Shaping a minibinder for a phosphopantetheine-binding protein

The target is a phosphopantetheine-binding protein from the Terrabacteria group, possibly a single domain of it: MNIPANTDAVRAYERLLVGLARAAGRQEQDRVLIETPLRDLGFESVSLVALYGAVERALGMEWSETVPQEALRSIAAMAVYLAETEGMPS

The starting design is a minibinder of 91 residues: NNSFGGLTPKEKEAARAMKEYLRKLLKKYRKNRPIVLFINLIELMLSDGVDLDEVERELRKFAELMEKTDPNGEEFAKDVEEVIEIWRRYQ

This is the structural model for those sequences.
């Protein structure tokens, strides 16, 4: 059963993730950035690993073994996944 | 068109074999978050059809960093060479 993601939760996660991506080395902010695959934004692999880890620390969670690879592709995809699996950010 | 920029059939076979080995490494390093997250990133790259020579470069770069910074780094670097050897077998 698929439960639609809460739009307010998705927006909150997008804001969190944009902030974390800035800390990990992202240089620009716009709407294209959110939907663009992170690899295509010029992140080095070390920076992406740091971003994924920063999400874990910020939320007190670990990415599931069953996380779809697509969920890690972009900020927008991660936000939808987190809204579905973690609920509202605190 | 996503079909024209993808890997050849032989390269897809190599990528699949690399992913199988990487899944074993997930179990081996399950308590090392940087390594687990890196393996997930590499699996995403393989699934997206990223050029395997680029995947090899990313593997070596991260392994070198881990050798300098992580207690598991030397062993992980050896495992990374095994992943790369899978690709070389198909060349």
């Amino acid at each position: 059963m698929n439960i639609p993601a809460n739009t307010d939760a998705v927006r909150a996660y997008e804001r969190l993730l944009v902030g974390l991506a800035r800390a990990a080395g992202r240089q620009e902010q716009d709407r294209v950035l959110i939907e663009t695959p992170l690899r295509d934004l010029g992140f080095e692999s070390v920076s992406l690993v740091a971003l994924y880890g920063a999400v874990e620390r910020a939320l007190g969670m670990e990415w599931s073994e069953t996380v779809p690879q697509e969920a890690l592709r972009s900020i927008a995809a991660m936000a939808v996944y987190l809204a579905e699996t973690e609920g509202m950010p605190s | 068109n996503n079909s024209f920029g993808g890997l050849t059939p032989k390269e897809k076979e190599a990528a699949r074999a690399m992913k199988e080995y990487l899944r074993k490494l997930l179990k081996k390093y399950r308590k090392n978050r940087p390594i687990v997250l890196f393996i997930n990133l590499i699996e995403l790259m393989l699934s997206d059809g990223v050029d395997l020579d680029e995947v090899e470069r990313e593997l070596r770069k991260f392994a070198e960093l881990m050798e300098k910074t992580d207690p598991n780094g030397e062993e992980f670097a050896k495992d990374v060479e095994e992943v790369i050897e899978i690709w070389r077998r198909y060349q």

The site on the target is largely helical. It offers hydrophobic side chains (V46, L48, V49, Y52 and L72) among polar and charged ones (R39, S45, E56, Q69 and R73), with a loop running through E62, W63 and E65. The binder meets it mainly with its second helix, helped by its third. All structures and changes in binding described here are computed, and none is measured. Each round makes one replacement in the working design, the best design so far, which at first is the starting sequence.

Will the target be bound less tightly after E43→L, in the binder's second helix? No, more tightly, the prediction says. Glutamate forms a hydrogen bond with the target's Q69, whereas leucine rests against that same residue. A glutamine has a short hydrocarbon stretch below its amide, and covering it may be worth more than an exposed hydrogen bond that water could equally supply. The salt bridge to the target's R39 also passes from the binder's D48 to its E54. L43 enters the working design.

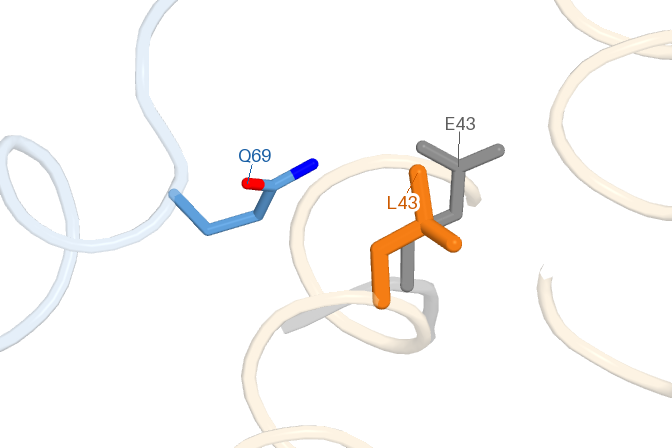
E43→L beside the target's Q69, with the old side chain in gray, the new one in orange and the target in blue. Throughout, dashed lines are the polar contacts of just the one model drawn; the text counts only contacts that most of the models share.

How does L65→M, in the third helix, alter the interaction between binder and target? The computed interaction is essentially unaltered. Leucine and methionine both lie against the target's V46, so these similarly sized hydrophobic side chains seem to do the same job. The working design keeps L65.

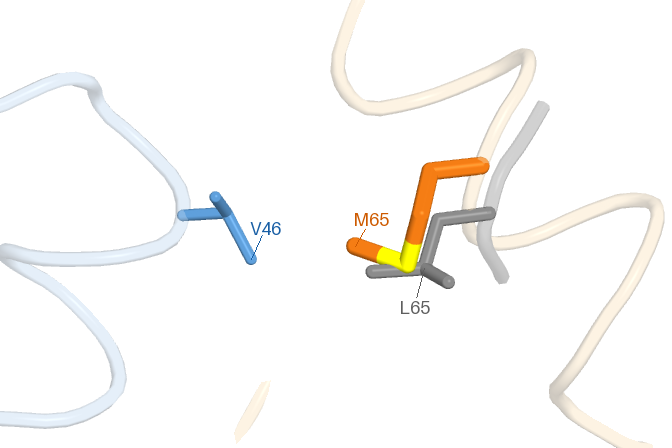
L65→M with the target's V46.

Does L37→I, in the second helix, compromise recognition of the target? Yes, predicted recognition is severely compromised. Leucine sits against the target's Y52 and W63. Isoleucine keeps Y52 but trades W63 for V49, while the binder's L41 loses touch with S45 and its L43 with Q69. The two side chains have the same atoms, but isoleucine branches closer to the backbone, which probably fits this aromatic patch less well. L37 stays.

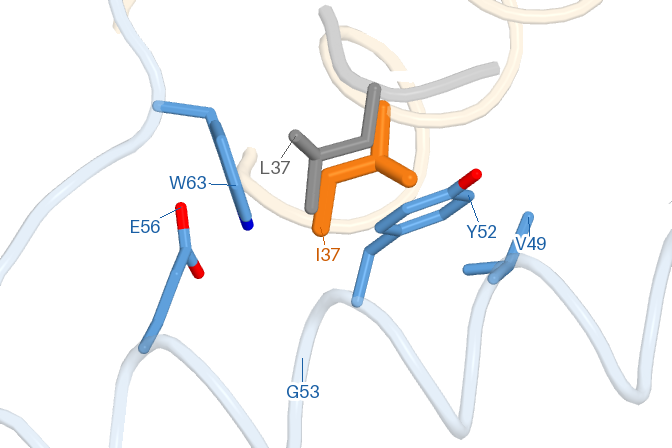
L37→I among the target's V49, Y52, G53, E56 and W63.

Suppose F38→P were introduced into the binder. What would happen to its binding? It would probably weaken a great deal. The phenylalanine ring covers the target's V49, and with proline the complex cannot be modelled with confidence. Proline removes the ring and also lacks the backbone NH that a helix uses for hydrogen bonding, so either a lost contact or a distorted second helix could be responsible. F38 is retained.

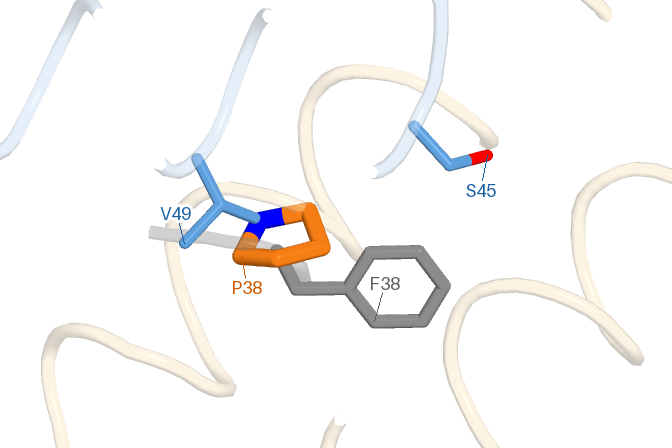
F38→P near the target's S45 and V49.

Gain, loss or no change from L41→M, also in the second helix? A large predicted loss. Both side chains touch the target's S45 and L48. Elsewhere the binder's F38 reaches S45 and its E58 bonds to the S45 backbone, while its E54 loses the salt bridge to R39. These shifts do not readily explain so large a drop, though the flexible methionine may fill the space less snugly than branched leucine. The working design keeps L41.

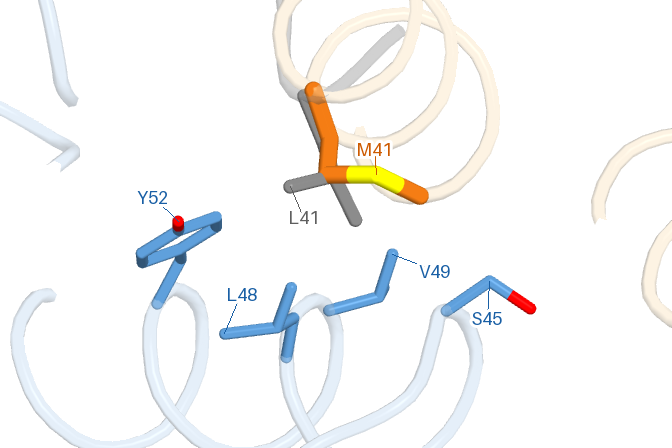
L41→M among the target's S45, L48, V49 and Y52.

Is binding impaired by V50→R, in the loop after the second helix? Yes, it is predicted to be badly impaired. Valine lies against the target's R39. Arginine forms a salt bridge with the neighbouring D40 of the target, but it also brings its positive charge close to that of R39. Repulsion, along with the loss of a compact nonpolar contact, plausibly outweighs the new pairing. V50 stays.

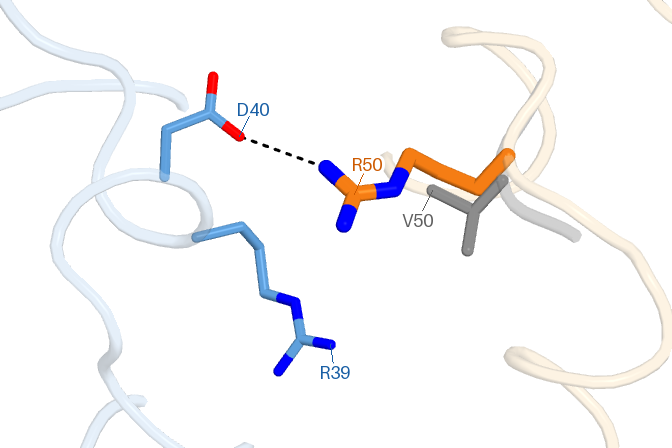
V50→R with the target's R39 and D40.

Will the target be held less tightly after D48→E, near the end of the second helix? No, about equally tightly in the model. Aspartate pairs with the target's R73. The longer glutamate pairs with both R73 and R39 and leans against R73, but the binder's E54 gives up its own bridge to R39. One acid seems simply to take over from another, and the working design keeps D48.

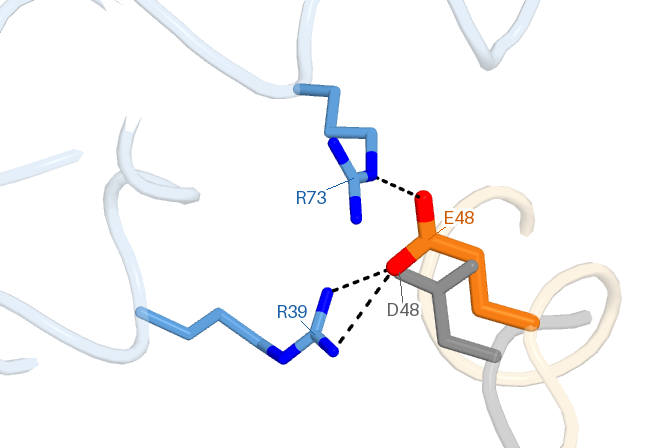
D48→E with the target's R39 and R73.

What does L44→K do to the interaction? The predicted interaction is greatly diminished. From the second helix, leucine nestles among the target's Q69, L72 and R73, whereas the lysine variant yields no dependable bound arrangement. A likely reason is that lysine puts a charge where a nonpolar side chain was sheltered, and a positive one beside R73 at that. L44 is retained.

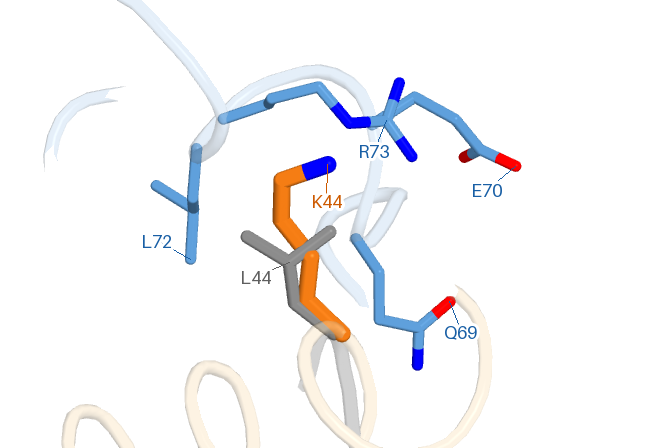
L44→K overlaid on the working design's pose, with the target's Q69, E70, L72 and R73.

Does L41→T compromise recognition? Yes, modelled recognition suffers heavily. Leucine's contacts with the target's S45 and L48 disappear, and threonine only grazes Y52. It is shorter, more polar and less comfortable in a helix. Since methionine also fares poorly here, the position appears to need leucine's shape as well as its reach and hydrophobicity. L41 stays.

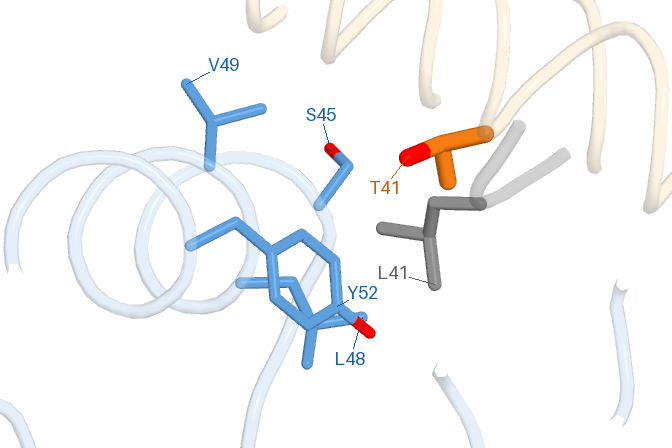
L41→T among the target's S45, L48, V49 and Y52.

Suppose the binder carried P34→Y, early in its second helix. What would become of its binding? It would be expected to weaken sharply. Proline only brushes the target's V49, while tyrosine rests on V49 and forms a hydrogen bond with E56. The binder's F38 and E58 also gain contacts at S45, and its N40 at Q69. The contacts therefore do not explain the result. Proline often suits the first turn of a helix, so its value may lie in shaping the binder. P34 is kept.

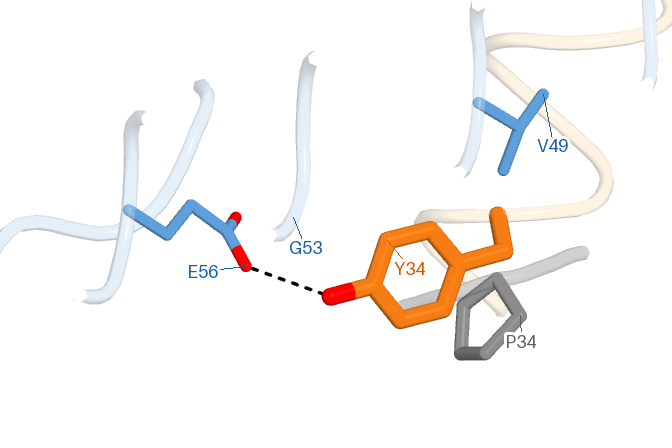
P34→Y near the target's V49, G53 and E56.

Gain, loss or no change from D48→W? The prediction is a heavy loss. Aspartate's salt bridge to the target's R73 is no longer possible, and the variant finds no convincing placement on the target. With glutamate tolerated here, the position seems to suit an acid facing the target's arginines, although tryptophan's bulk could matter as much as its lack of charge. D48 stays.

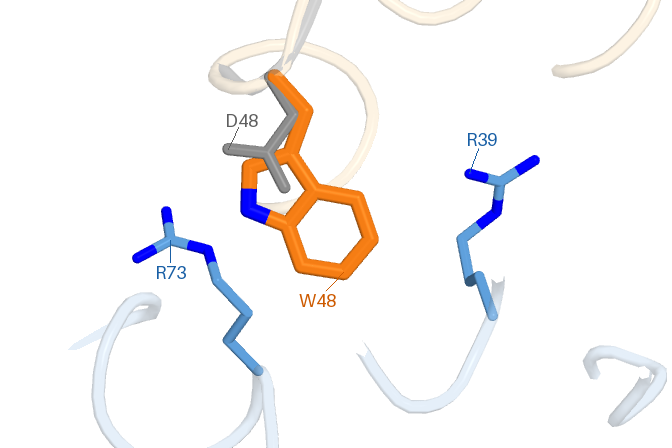
D48→W overlaid on the working design's pose, with the target's R39 and R73.

Is binding impaired by R33→A, near the start of the second helix? Yes, severely, by the calculation. Arginine forms a salt bridge with the target's E56, lies along E62 and donates a hydrogen bond to the backbone of W63. Alanine keeps only a faint contact with E56. Further along, the binder's F38 slips from V49 to S45 and its L41 leaves S45, which suggests that the arginine helps position the whole helix. R33 is retained.

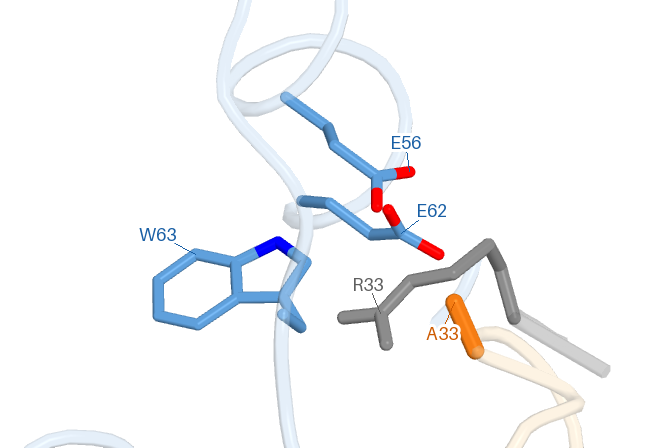
R33→A with the target's E56, E62 and W63.

Will the target be bound less tightly after R33→K? Yes, far less tightly in the model. Lysine keeps the hydrogen bond to the target's W63 backbone and pairs with E62, but no longer with E56. The binder's N40 gains a hold on Q69, while its M45 and E54 both lose R39. Positive charge alone is apparently insufficient, perhaps because arginine's broad, flat tip can serve several partners at once in a way that lysine's single amino group cannot. R33 stays.

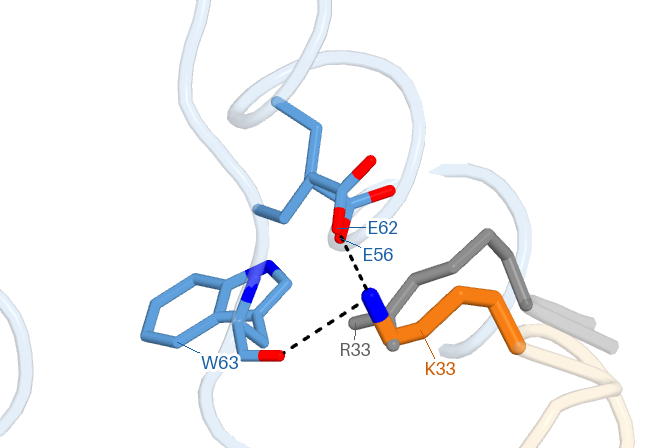
R33→K with the target's E56, E62 and W63.

How does R33→L alter the interaction? It is predicted to be much diminished, and no reliable model of the complex emerges. Leucine can supply neither the salt bridge to the target's E56 nor the hydrogen bond to its W63 backbone. Taken with alanine and lysine, this suggests that the acidic patch needs arginine's combination of length, charge and hydrogen bonding. The working design keeps R33.

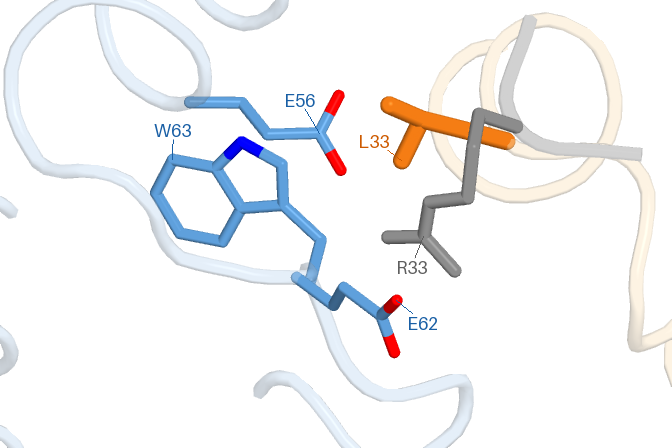
R33→L with the target's E56, E62 and W63.

Does P34→F compromise recognition of the target? Yes, computed recognition falls steeply. Like tyrosine, phenylalanine turns proline's light touch on the target's V49 into a fuller contact. Some contacts appear elsewhere, but the binder's L44 loses Q69, its E54 loses R39 and its L65 loses V46. Both aromatic replacements do poorly, with or without a hydroxyl, which points to their bulk or to the removal of proline as the likely cause. P34 stays.

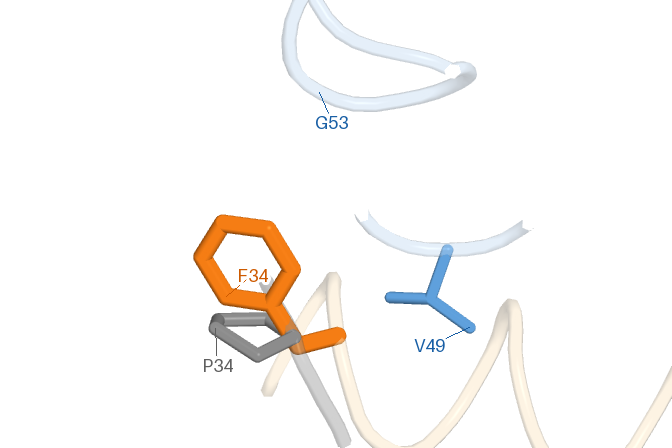
P34→F near the target's V49 and G53.

Suppose R30→K were made in the loop before the second helix. What would happen to binding? Probably little change at all. Arginine lies against the target's E65, and lysine hardly reaches it. The contact seems peripheral, and either residue keeps a positive charge near this acidic loop. The working design retains R30.

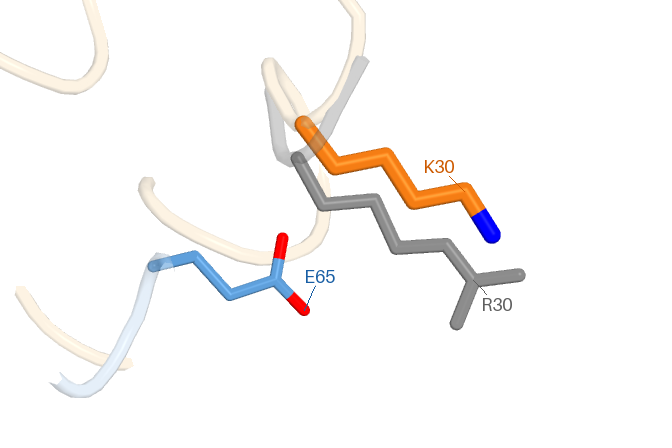
R30→K with the target's E65.

Gain, loss or no change from V36→F, in the second helix? A predicted gain. Valine makes no consistent contact with the target, whereas phenylalanine reaches W63 and E65. The binder's R30 also forms a salt bridge with E65, although its L65 loses contact with V46. The ring probably helps by covering unused surface on the target's loop, extending the hydrophobic contact that the binder's L37 already makes with W63. F36 joins L43 in the working design.

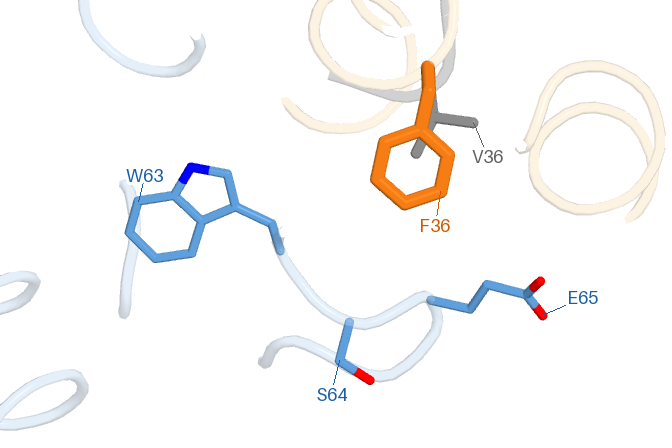
V36→F beside the target's W63, S64 and E65.

Is binding impaired by L44→N? Yes, the model shows it plainly impaired. Leucine's snug fit among the target's Q69, L72 and R73 gives way to a hydrogen bond from asparagine to the Q69 backbone, and the binder's L41 picks up a contact with R39. Neither seems to repay the lost nonpolar contact. As lysine also does poorly here, the position appears to need a hydrophobic side chain. L44 stays.

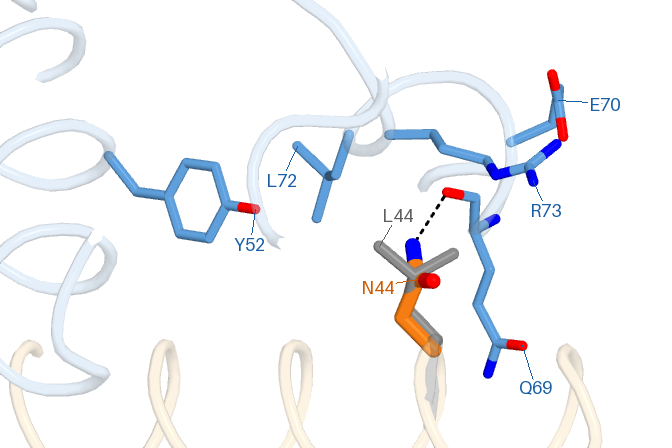
L44→N among the target's Y52, Q69, E70, L72 and R73.

The best design overall carries E43→L and V36→F. It is predicted to bind far better than the starting design, and its interface is modelled with confidence: NNSFGGLTPKEKEAARAMKEYLRKLLKKYRKNRPIFLFINLILLMLSDGVDLDEVERELRKFAELMEKTDPNGEEFAKDVEEVIEIWRRYQ

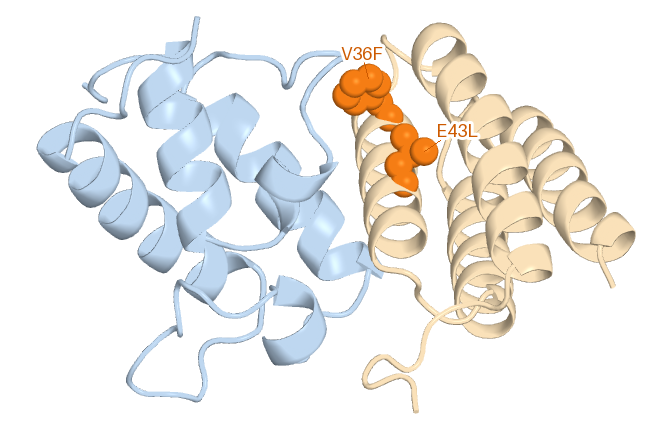
The whole final complex, with the target in pale blue, the binder in pale orange and the side chains that differ from the start as orange spheres.

For this target, the predictions favor a helix with a well-fitted hydrophobic face. On the binder, that means L37 against the target's Y52 and W63, F38 over V49, L41 against S45 and L48, and L44 among Q69, L72 and R73. Shape appears to count, since even isoleucine at 37 or methionine at 41 is costly. The face benefits from an aromatic ring at 36, reaching the target's W63 and E65, and from leucine at 43, beside Q69. The binder's third helix adds F62 against V46 and V49, E58 bonded to S45 and K61 paired with E44, though these go untested.

Around that face, the predictions favor complementary charges: arginine specifically at binder position 33, for the target's E56, E62 and W63 backbone, and either acid at 48, for R73. There is latitude for lysine at 30 and methionine at 65. The predictions argue against polar or charged residues at 41 and 44, proline at 38, tryptophan at 48, an aromatic ring in place of P34, and a positive charge at 50 beside the target's R39. An added hydrogen bond or salt bridge is not enough in these models when it costs a well-fitted side chain.